Target, an EAL domain-containing protein from Clostridia (possibly just one domain of it): MPFNLKVGIYNKEGKFYLQYQPILDLESEEVIGAESLLEWKCLSLGEVSSSEFIPVVEEENYIGDLGFFVFEQSCRFLKRVKKLVPSFKININISPIQLLKI

Starting nanobody: QVQLQESGGGLVQAGGSLRLSCAASGSFPGIFDDGWYRQAPGKQRELVAAIFTKGFKVYANSVKGRFTISRDNAANTVYLQMNSLKPEDTAVYYCNVEAIEKDDRFGEYWGQGTQVTVSS

Co-folded model of the target and the binder:
């Protein structure tokens, strides 16, 4: 990990947010769900891949708070989408440690 | 902190088209999701269309194929293109933005609404 990445995360120089990858039904080609994807972006580094930032947040004991953020935002998204697509499902990418804290 | 202004409503004959705009101003802590709702007289406000990060879109079944939501990030504006309008589309249309504030609080912002009236 670059040293600047650790400093950026510690000093909250970026923002965590979710993106949602649609899941399509193969026959109808309609959207039936989504997978939540955690992202981190900062002004100095731009978009930083999860393969780079996840090890840092796990090492620094942020993973519990980040797991709660992912869960909460995914549930809010799902609540909004289910008003339009009642059967909509969401896949949440949470590590086993994050699941224990939820 | 976020202020939303809808425009583009009005009176139109059935089969016609309107384009609604929702311009956002003020400080944006992190803009993620935009939606259009509508409320007809005597009815509950209902979600009509939503657009999420990277352009993922969902629509109510009653408007699929007729309405299109889009976003212009440079202009901080969300649009609802409404084609093949029907009298049952008559409602006040509201735009809605959901965002995470700088202090990690959930923020939900609404416009004042724009009337759409579709006559037969």
């Amino acid at each position: 990990m670059p040293f600047n990445l650790k400093v950026g995360i510690y000093n909250k120089e970026g923002k965590f947010y979710l993106q949602y990858q649609p899941i399509l039904d193969l026959e109808s080609e309609e959207v039936i769900g989504a997978e939540s994807l955690l992202e981190w972006k900062c002004l100095s580094l731009g978009e930083v891949s999860s393969s780079e930032f996840i090890p840092v947040v796990e090492e620094e004991n942020y993973i519990g708070d980040l797991g709660f953020f992912v869960f909460e935002q995914s549930c809010r998204f799902l609540k909004r989408v289910k008003k339009l697509v009642p059967s909509f499902k969401i896949n949440i990418n949470i590590s086993p440690i994050q699941l224990l804290k939820i | 902190q976020v202020q939303l202004q809808e425009s583009g409503g009005g009176l139109v004959q059935a089969g016609g088209s309107l384009r609604l705009s929702c311009a956002a101003s003020g400080s944006f802590p992190g803009i993620f999701d935009d939606g259009w709702y509508r409320q007809a007289p005597g009815k509950q406000r209902e979600l009509v269309a939503a657009i999420f990060t990277k352009g993922f879109k969902v629509y109510a079944n009653s408007v699929k194929g007729r309405f299109t939501i889009s976003r212009d990030n440079a202009a901080n504006t969300v649009y609802l293109q409404m084609n093949s309008l029907k009298p049952e589309d008559t409602a006040v249309y509201y735009c809605n933005v959901e965002a995470i504030e700088k202090d990690d609080r959930f923020g939900e912002y609404w416009g004042q609404g724009t009337q759409v009236t579709v006559s037969s």

The site combines a helix carrying R76, F77, R80, V81 and L84, a strand running through K15, Y17, Q19 and P22, and the loop residues V31 and F88. The nanobody starts with CDR2 against the hydrophobic part, CDR1 beside the strand and CDR3 near the arginines. Numbering is sequential along each chain, so it differs from the standard antibody schemes. All structures and binding outcomes here are computed, and none is measured. Mutations are always in the nanobody, and each mutant is compared with the working design, meaning the best one so far.

The first mutant is I100T, in CDR3, where the isoleucine only grazes target Q73. Predicted binding is improved, and this becomes the working design. The threonine makes only light contact with target Y17, F69 and Q73, but the pose shifts. In CDR2, T53 gains a hydrogen bond to the target's L18 backbone, K54 meets target Y17 and V58 meets target V81. The benefit probably comes from this reseating more than from the threonine's own contacts.

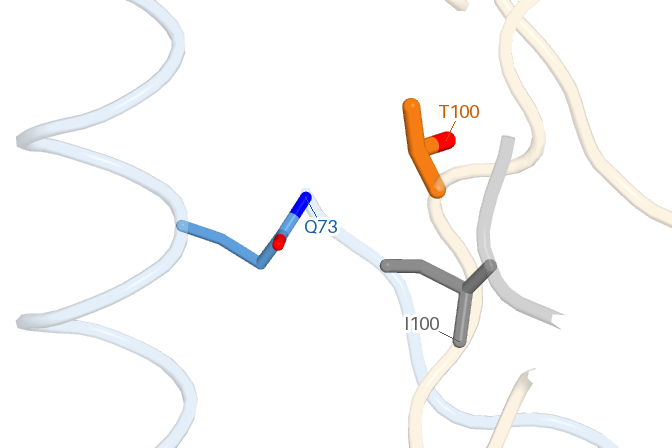
I100T near target Q73, with the old side chain in gray, the new one in orange and target residues in blue. These views use one predicted model apiece and draw its polar contacts as dashes; some don't hold up in repeat predictions, and the text doesn't count them.

P29F/G35R changes two CDR1 residues that have no consistent contact with the target. The pair is predicted to be severely damaging, and no reliable pose emerges. Proline and glycine often set the shape of a loop, so replacing them with bulky residues may distort CDR1, though either mutation could be responsible.

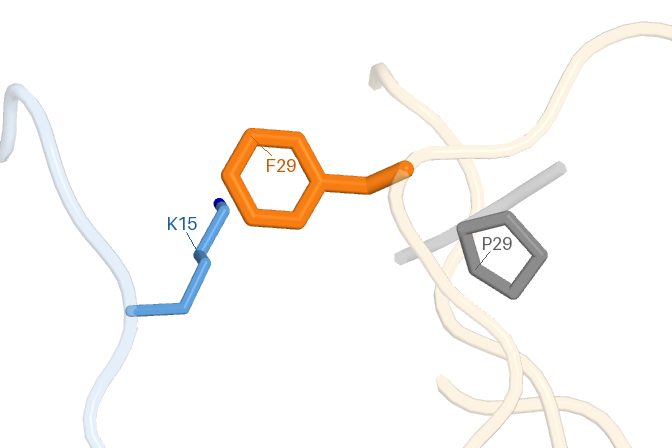
P29F near target K15, with the mutant laid onto the earlier design's pose.

T53V replaces the CDR2 threonine that rests on target Y17 and hydrogen-bonds to the L18 backbone. Predicted binding is essentially unchanged, and T53 stays. Valine has nearly the same shape and keeps the Y17 contact without the hydroxyl, which suggests the hydrogen bond is dispensable.

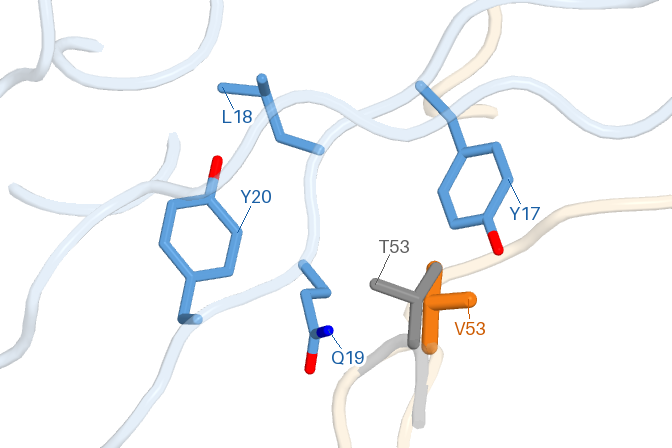
T53V beside target Y17, L18, Q19 and Y20.

D104G removes a CDR3 aspartate with no persistent target contact at this stage. Predicted binding is reduced. The glycine makes no lasting contact either, but the rest of the interface rearranges: nanobody E98 loses a salt bridge to target R76, K54 leaves target Y17, and framework residues meet target K83. Local contacts don't explain the result, although glycine may make the loop too flexible.

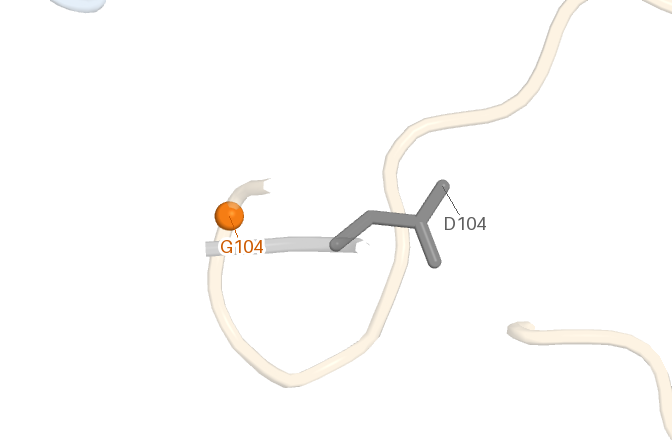
D104G, with no target residue close enough to be drawn.

In F52P/F56S/D103N, the two CDR2 phenylalanines are well engaged beforehand, F52 with target F77 and V81, and F56 with P22, V31, F77 and F88. D103, in CDR3, forms a salt bridge with target K12. Predicted binding is sharply reduced, and the model cannot place the nanobody with confidence. Stripping both rings from the hydrophobic patch is a likely cause, but the proline's backbone constraint and the lost charge may also contribute.

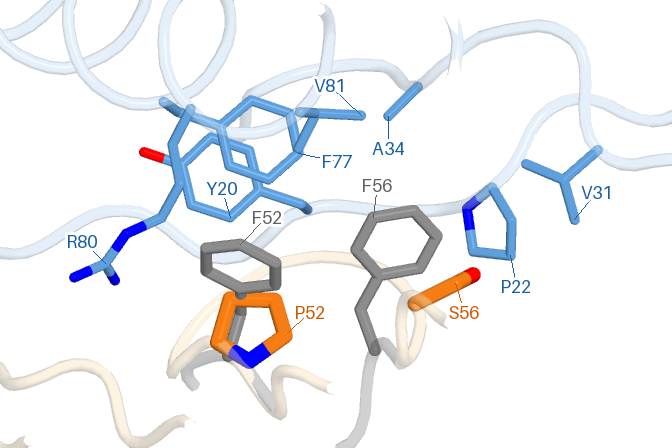
F56S and F52P near target P22, V31, F77 and V81, with the mutant laid onto the earlier design's pose.

T53E returns to the threonine lying against target Y17 and the L18 backbone. This mutation is predicted to be damaging, and it gives no dependable pose. Since valine is tolerated, the trouble is probably a longer, charged side chain in a spot that suits a compact, neutral one.

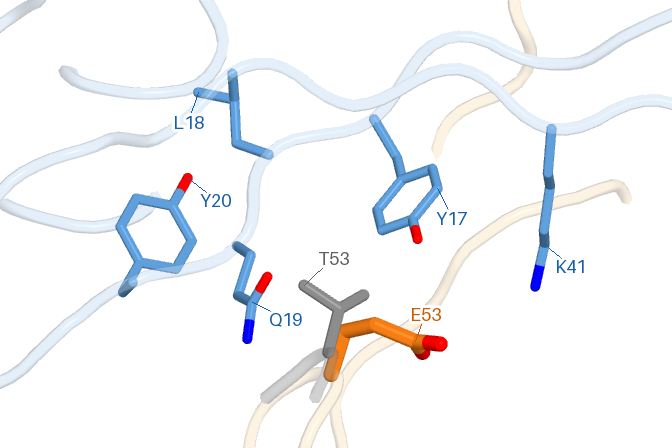
T53E beside target Y17 through Y20 and K41.

T53S/F56Y/K102E alters that same threonine, the phenylalanine on the hydrophobic patch, and a CDR3 lysine. K102 shares a backbone hydrogen bond with target F16 and lies against F16, D65, L66 and F69. The combination is predicted to be strongly damaging, with no trustworthy pose to inspect. A glutamate could be repelled by target D65, and a tyrosine hydroxyl could be awkward in the patch, but the effects cannot be separated.

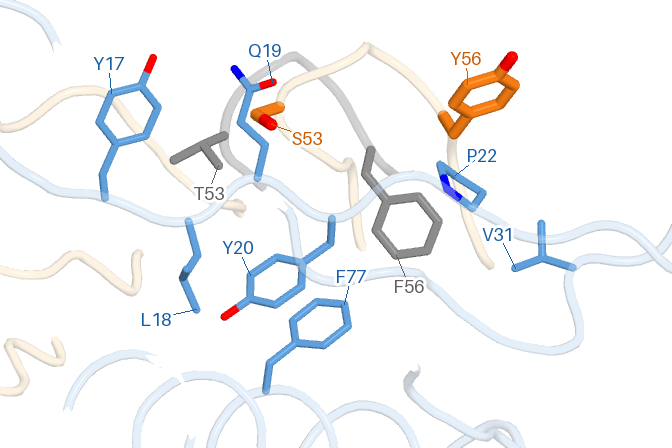
F56Y and T53S with target Y17 through Y20, P22, V31 and F77.

F56L/T100L puts leucine in place of both the ring contacting target P22, V31, F77 and F88 and the threonine brushing Y17, F69 and Q73. Predicted binding is greatly improved, and both mutations enter the working design. L56 sits on target P22 and F77, while L100 lies against K15. Nanobody E101 and K102 gain backbone hydrogen bonds to target K15, and E98 packs against R80. Position 56 evidently does not need an aromatic ring. A smaller hydrophobe there may let the nanobody settle better, or the gain may come from the new CDR3 contacts.

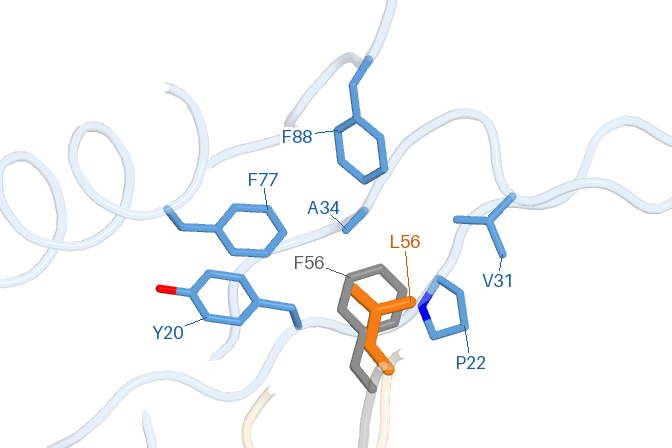
F56L among target Y20, P22, V31, A34, F77 and F88.

V58L/L100P/F106Y changes a CDR2 valine touching target V81 and L84, the leucine on K15, and a CDR3 phenylalanine against Q73 and R76. The set is predicted to be advantageous, and all three mutations are carried forward. L58 reaches target V31, V81 and F88, and P100 keeps the K15 contact. Y106 packs against target Y17, F69 and Q73 and hydrogen-bonds to the L18 backbone. Nanobody K54 also gains a salt bridge to target E47, while the backbone bonds from E101 and K102 to target K15 disappear. Fuller coverage of the patch, an anchored tyrosine and a stiffer loop are all plausible contributors.

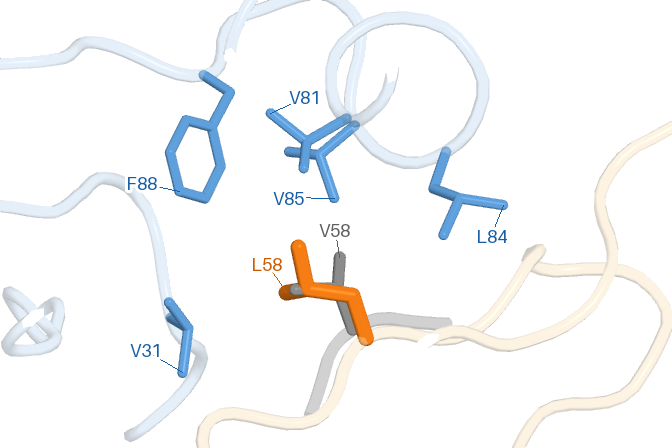
V58L beside target V31, V81, L84, V85 and F88.

Next is L56M/D104L/Y106H. In the working design, L56 touches target V31 and F77, D104 now forms a salt bridge with K12 and a hydrogen bond with Y62, and Y106 has the contacts just described. Predicted binding is reduced, so the mutant is set aside. M56 adds target P22 and A34, L104 nestles against F16, Y62, D65, L66 and F69, and H106 sits by Q73 and R76, hydrogen-bonding to Q73. The added packing apparently fails to repay the lost polar interactions, which include the salt bridge from nanobody E98 to target R76.

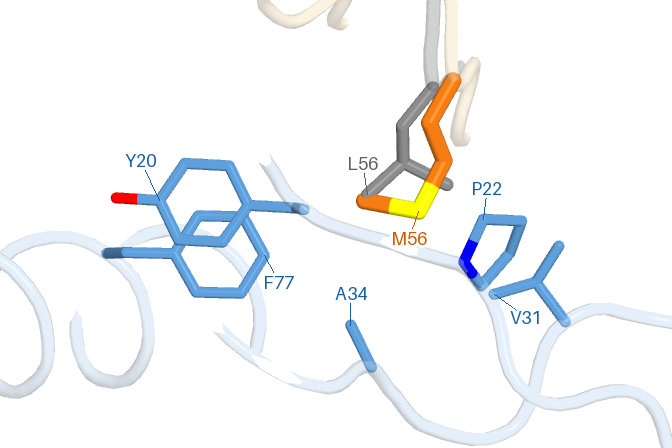
L56M among target Y20, P22, V31, A34 and F77.

L58V/D104F reverts the leucine on target V31, V81 and F88 and replaces the aspartate held by K12 and Y62. Together they are predicted to be damaging. V58 returns to target V81 and L84, and F104 covers the same surface that L104 does, while nanobody D103 takes over the salt bridge to target K12. Again a hydrophobe at 104 brings more packing without a net benefit, though the shorter residue at 58 may account for some or all of the loss.

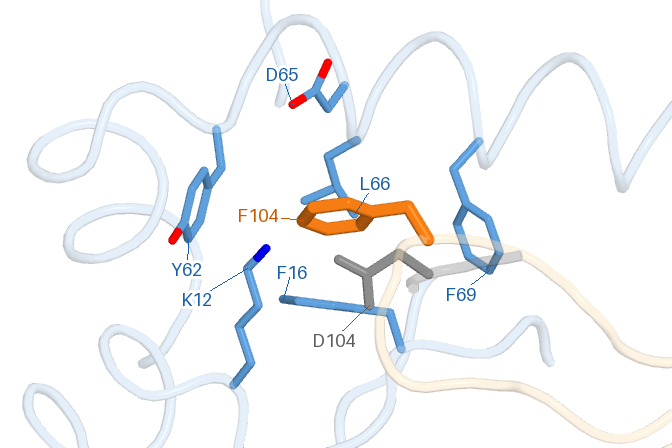
D104F near target K12, F16, Y62, D65, L66 and F69.

D104G/Y106F removes the carboxylate that engages target K12 and Y62, along with the hydroxyl of the tyrosine bonded to the L18 backbone. Predicted binding is heavily reduced. G104 only skims target Q73, F106 moves to Q73 and R76, and F28 in CDR1 loses its contacts with target K15, K41 and C42. Losing both polar anchors probably unsettles CDR3, and the effect seems to spread to the neighboring loop.

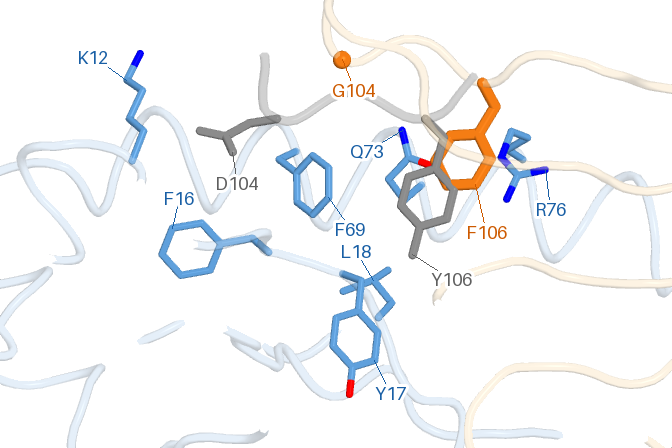
Y106F and D104G with target K12, F16, Y17, L18, F69, Q73 and R76.

D33I/G35A/Y106W combines two CDR1 positions with the tyrosine lying on target Y17, F69 and Q73. D33 makes glancing contact with target Y20 and R80, and G35 with R80. The mutant is predicted to be very damaging, and its placement is too uncertain to read. Tryptophan may be too large for the tyrosine's niche. Both mutants that replace G35 fare badly, but neither changes it alone.

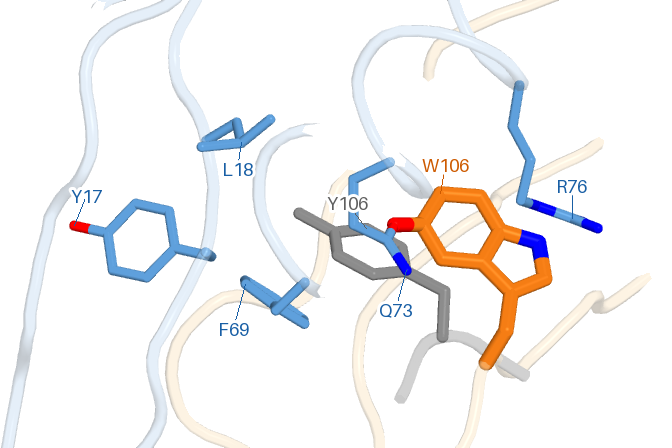
Y106W beside target Y17, L18, F69, Q73 and R76.

P100R swaps out the proline resting on target K15. Predicted binding is reduced. The arginine only brushes target F16, Y17, Y20, F69 and Q73, and nanobody F28 again comes away from target K15, K41 and C42. A long, flexible cation likely fits poorly near K15, and the loop also loses the proline's rigidity.

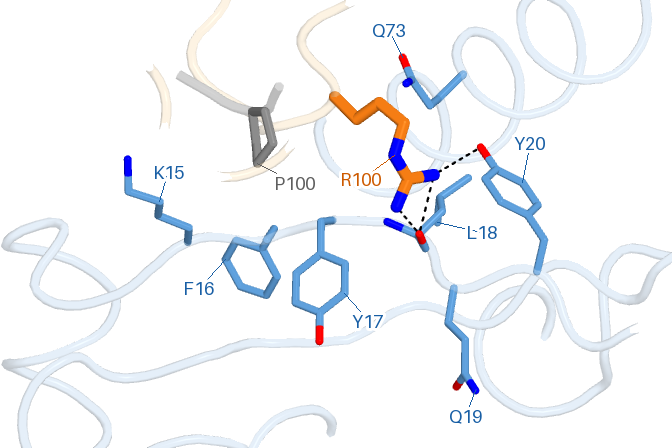
P100R near target K15 through Y20 and Q73.

In K54G/E101L/Y106F, the original lysine packs against target Y17 and Q19 and pairs with E47, the glutamate hardly reaches K15, and the tyrosine bonds to the L18 backbone. These mutations are predicted to be damaging as a group. G54 retains only faint contact with target Q19, L101 stays marginal, and F106 again shifts to Q73 and R76. Nanobody D104 also loses its hydrogen bond to target Y62. The missing lysine and the missing hydroxyl are both reasonable suspects.

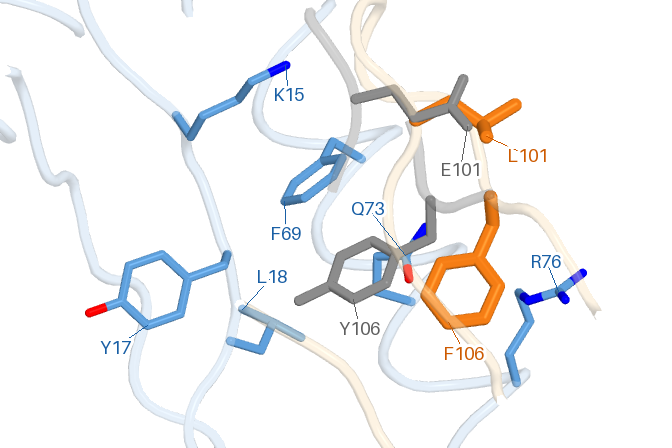
Y106F and E101L with target K15, Y17, L18, F69, Q73 and R76.

P29E replaces a CDR1 proline that now leans on target L43. It is predicted to be tolerated, with no clear gain, so the working design keeps P29. E29 merely grazes target K41, and nanobody F28 lets go of target K41 and C42. This edge of the interface seems forgiving, and the proline itself appears inessential.

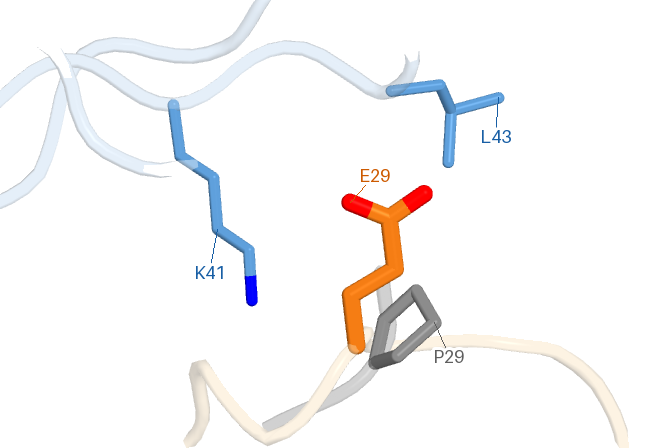
P29E near target K41 and L43.

The best design overall carries F56L/V58L/I100P/F106Y. Its predicted binding is greatly improved over the start, and its interface is modelled with confidence.

Final sequence: QVQLQESGGGLVQAGGSLRLSCAASGSFPGIFDDGWYRQAPGKQRELVAAIFTKGLKLYANSVKGRFTISRDNAANTVYLQMNSLKPEDTAVYYCNVEAPEKDDRYGEYWGQGTQVTVSS

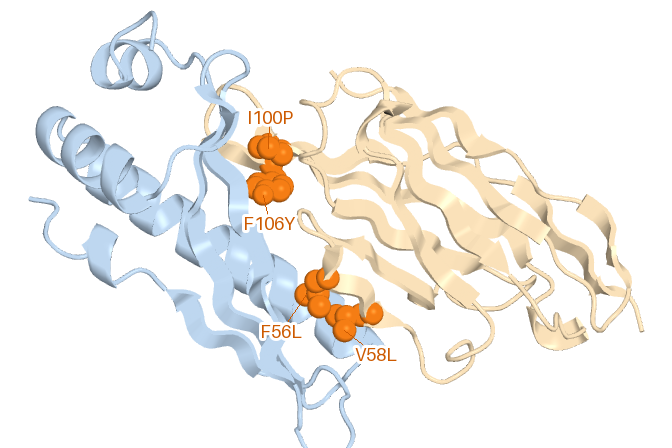
The whole final complex, with the target in pale blue, the nanobody in pale orange and the side chains that differ from the start as orange spheres.

For this target, the predictions favor hydrophobic CDR2 side chains over target V31, F77, V81 and F88, with phenylalanine at 52 and leucines at 56 and 58. Along the target's strand, they favor a compact, neutral residue at 53 against Y17, a lysine at 54 that reaches E47, and proline at 100 beside K15. CDR3 does best with well-placed polar groups: E98 pairs with target R76 and R80, D104 with K12 and Y62, and Y106 with the L18 backbone. Several of these preferences rest on combined mutations, and E98 is never varied.

The clearest things to avoid are glutamate at 53, arginine at 100 and glycine at 104, each predicted to be damaging by itself. With less certainty, the predictions also argue against polar residues at 56, hydrophobes at 104, and replacing G35 or Y106.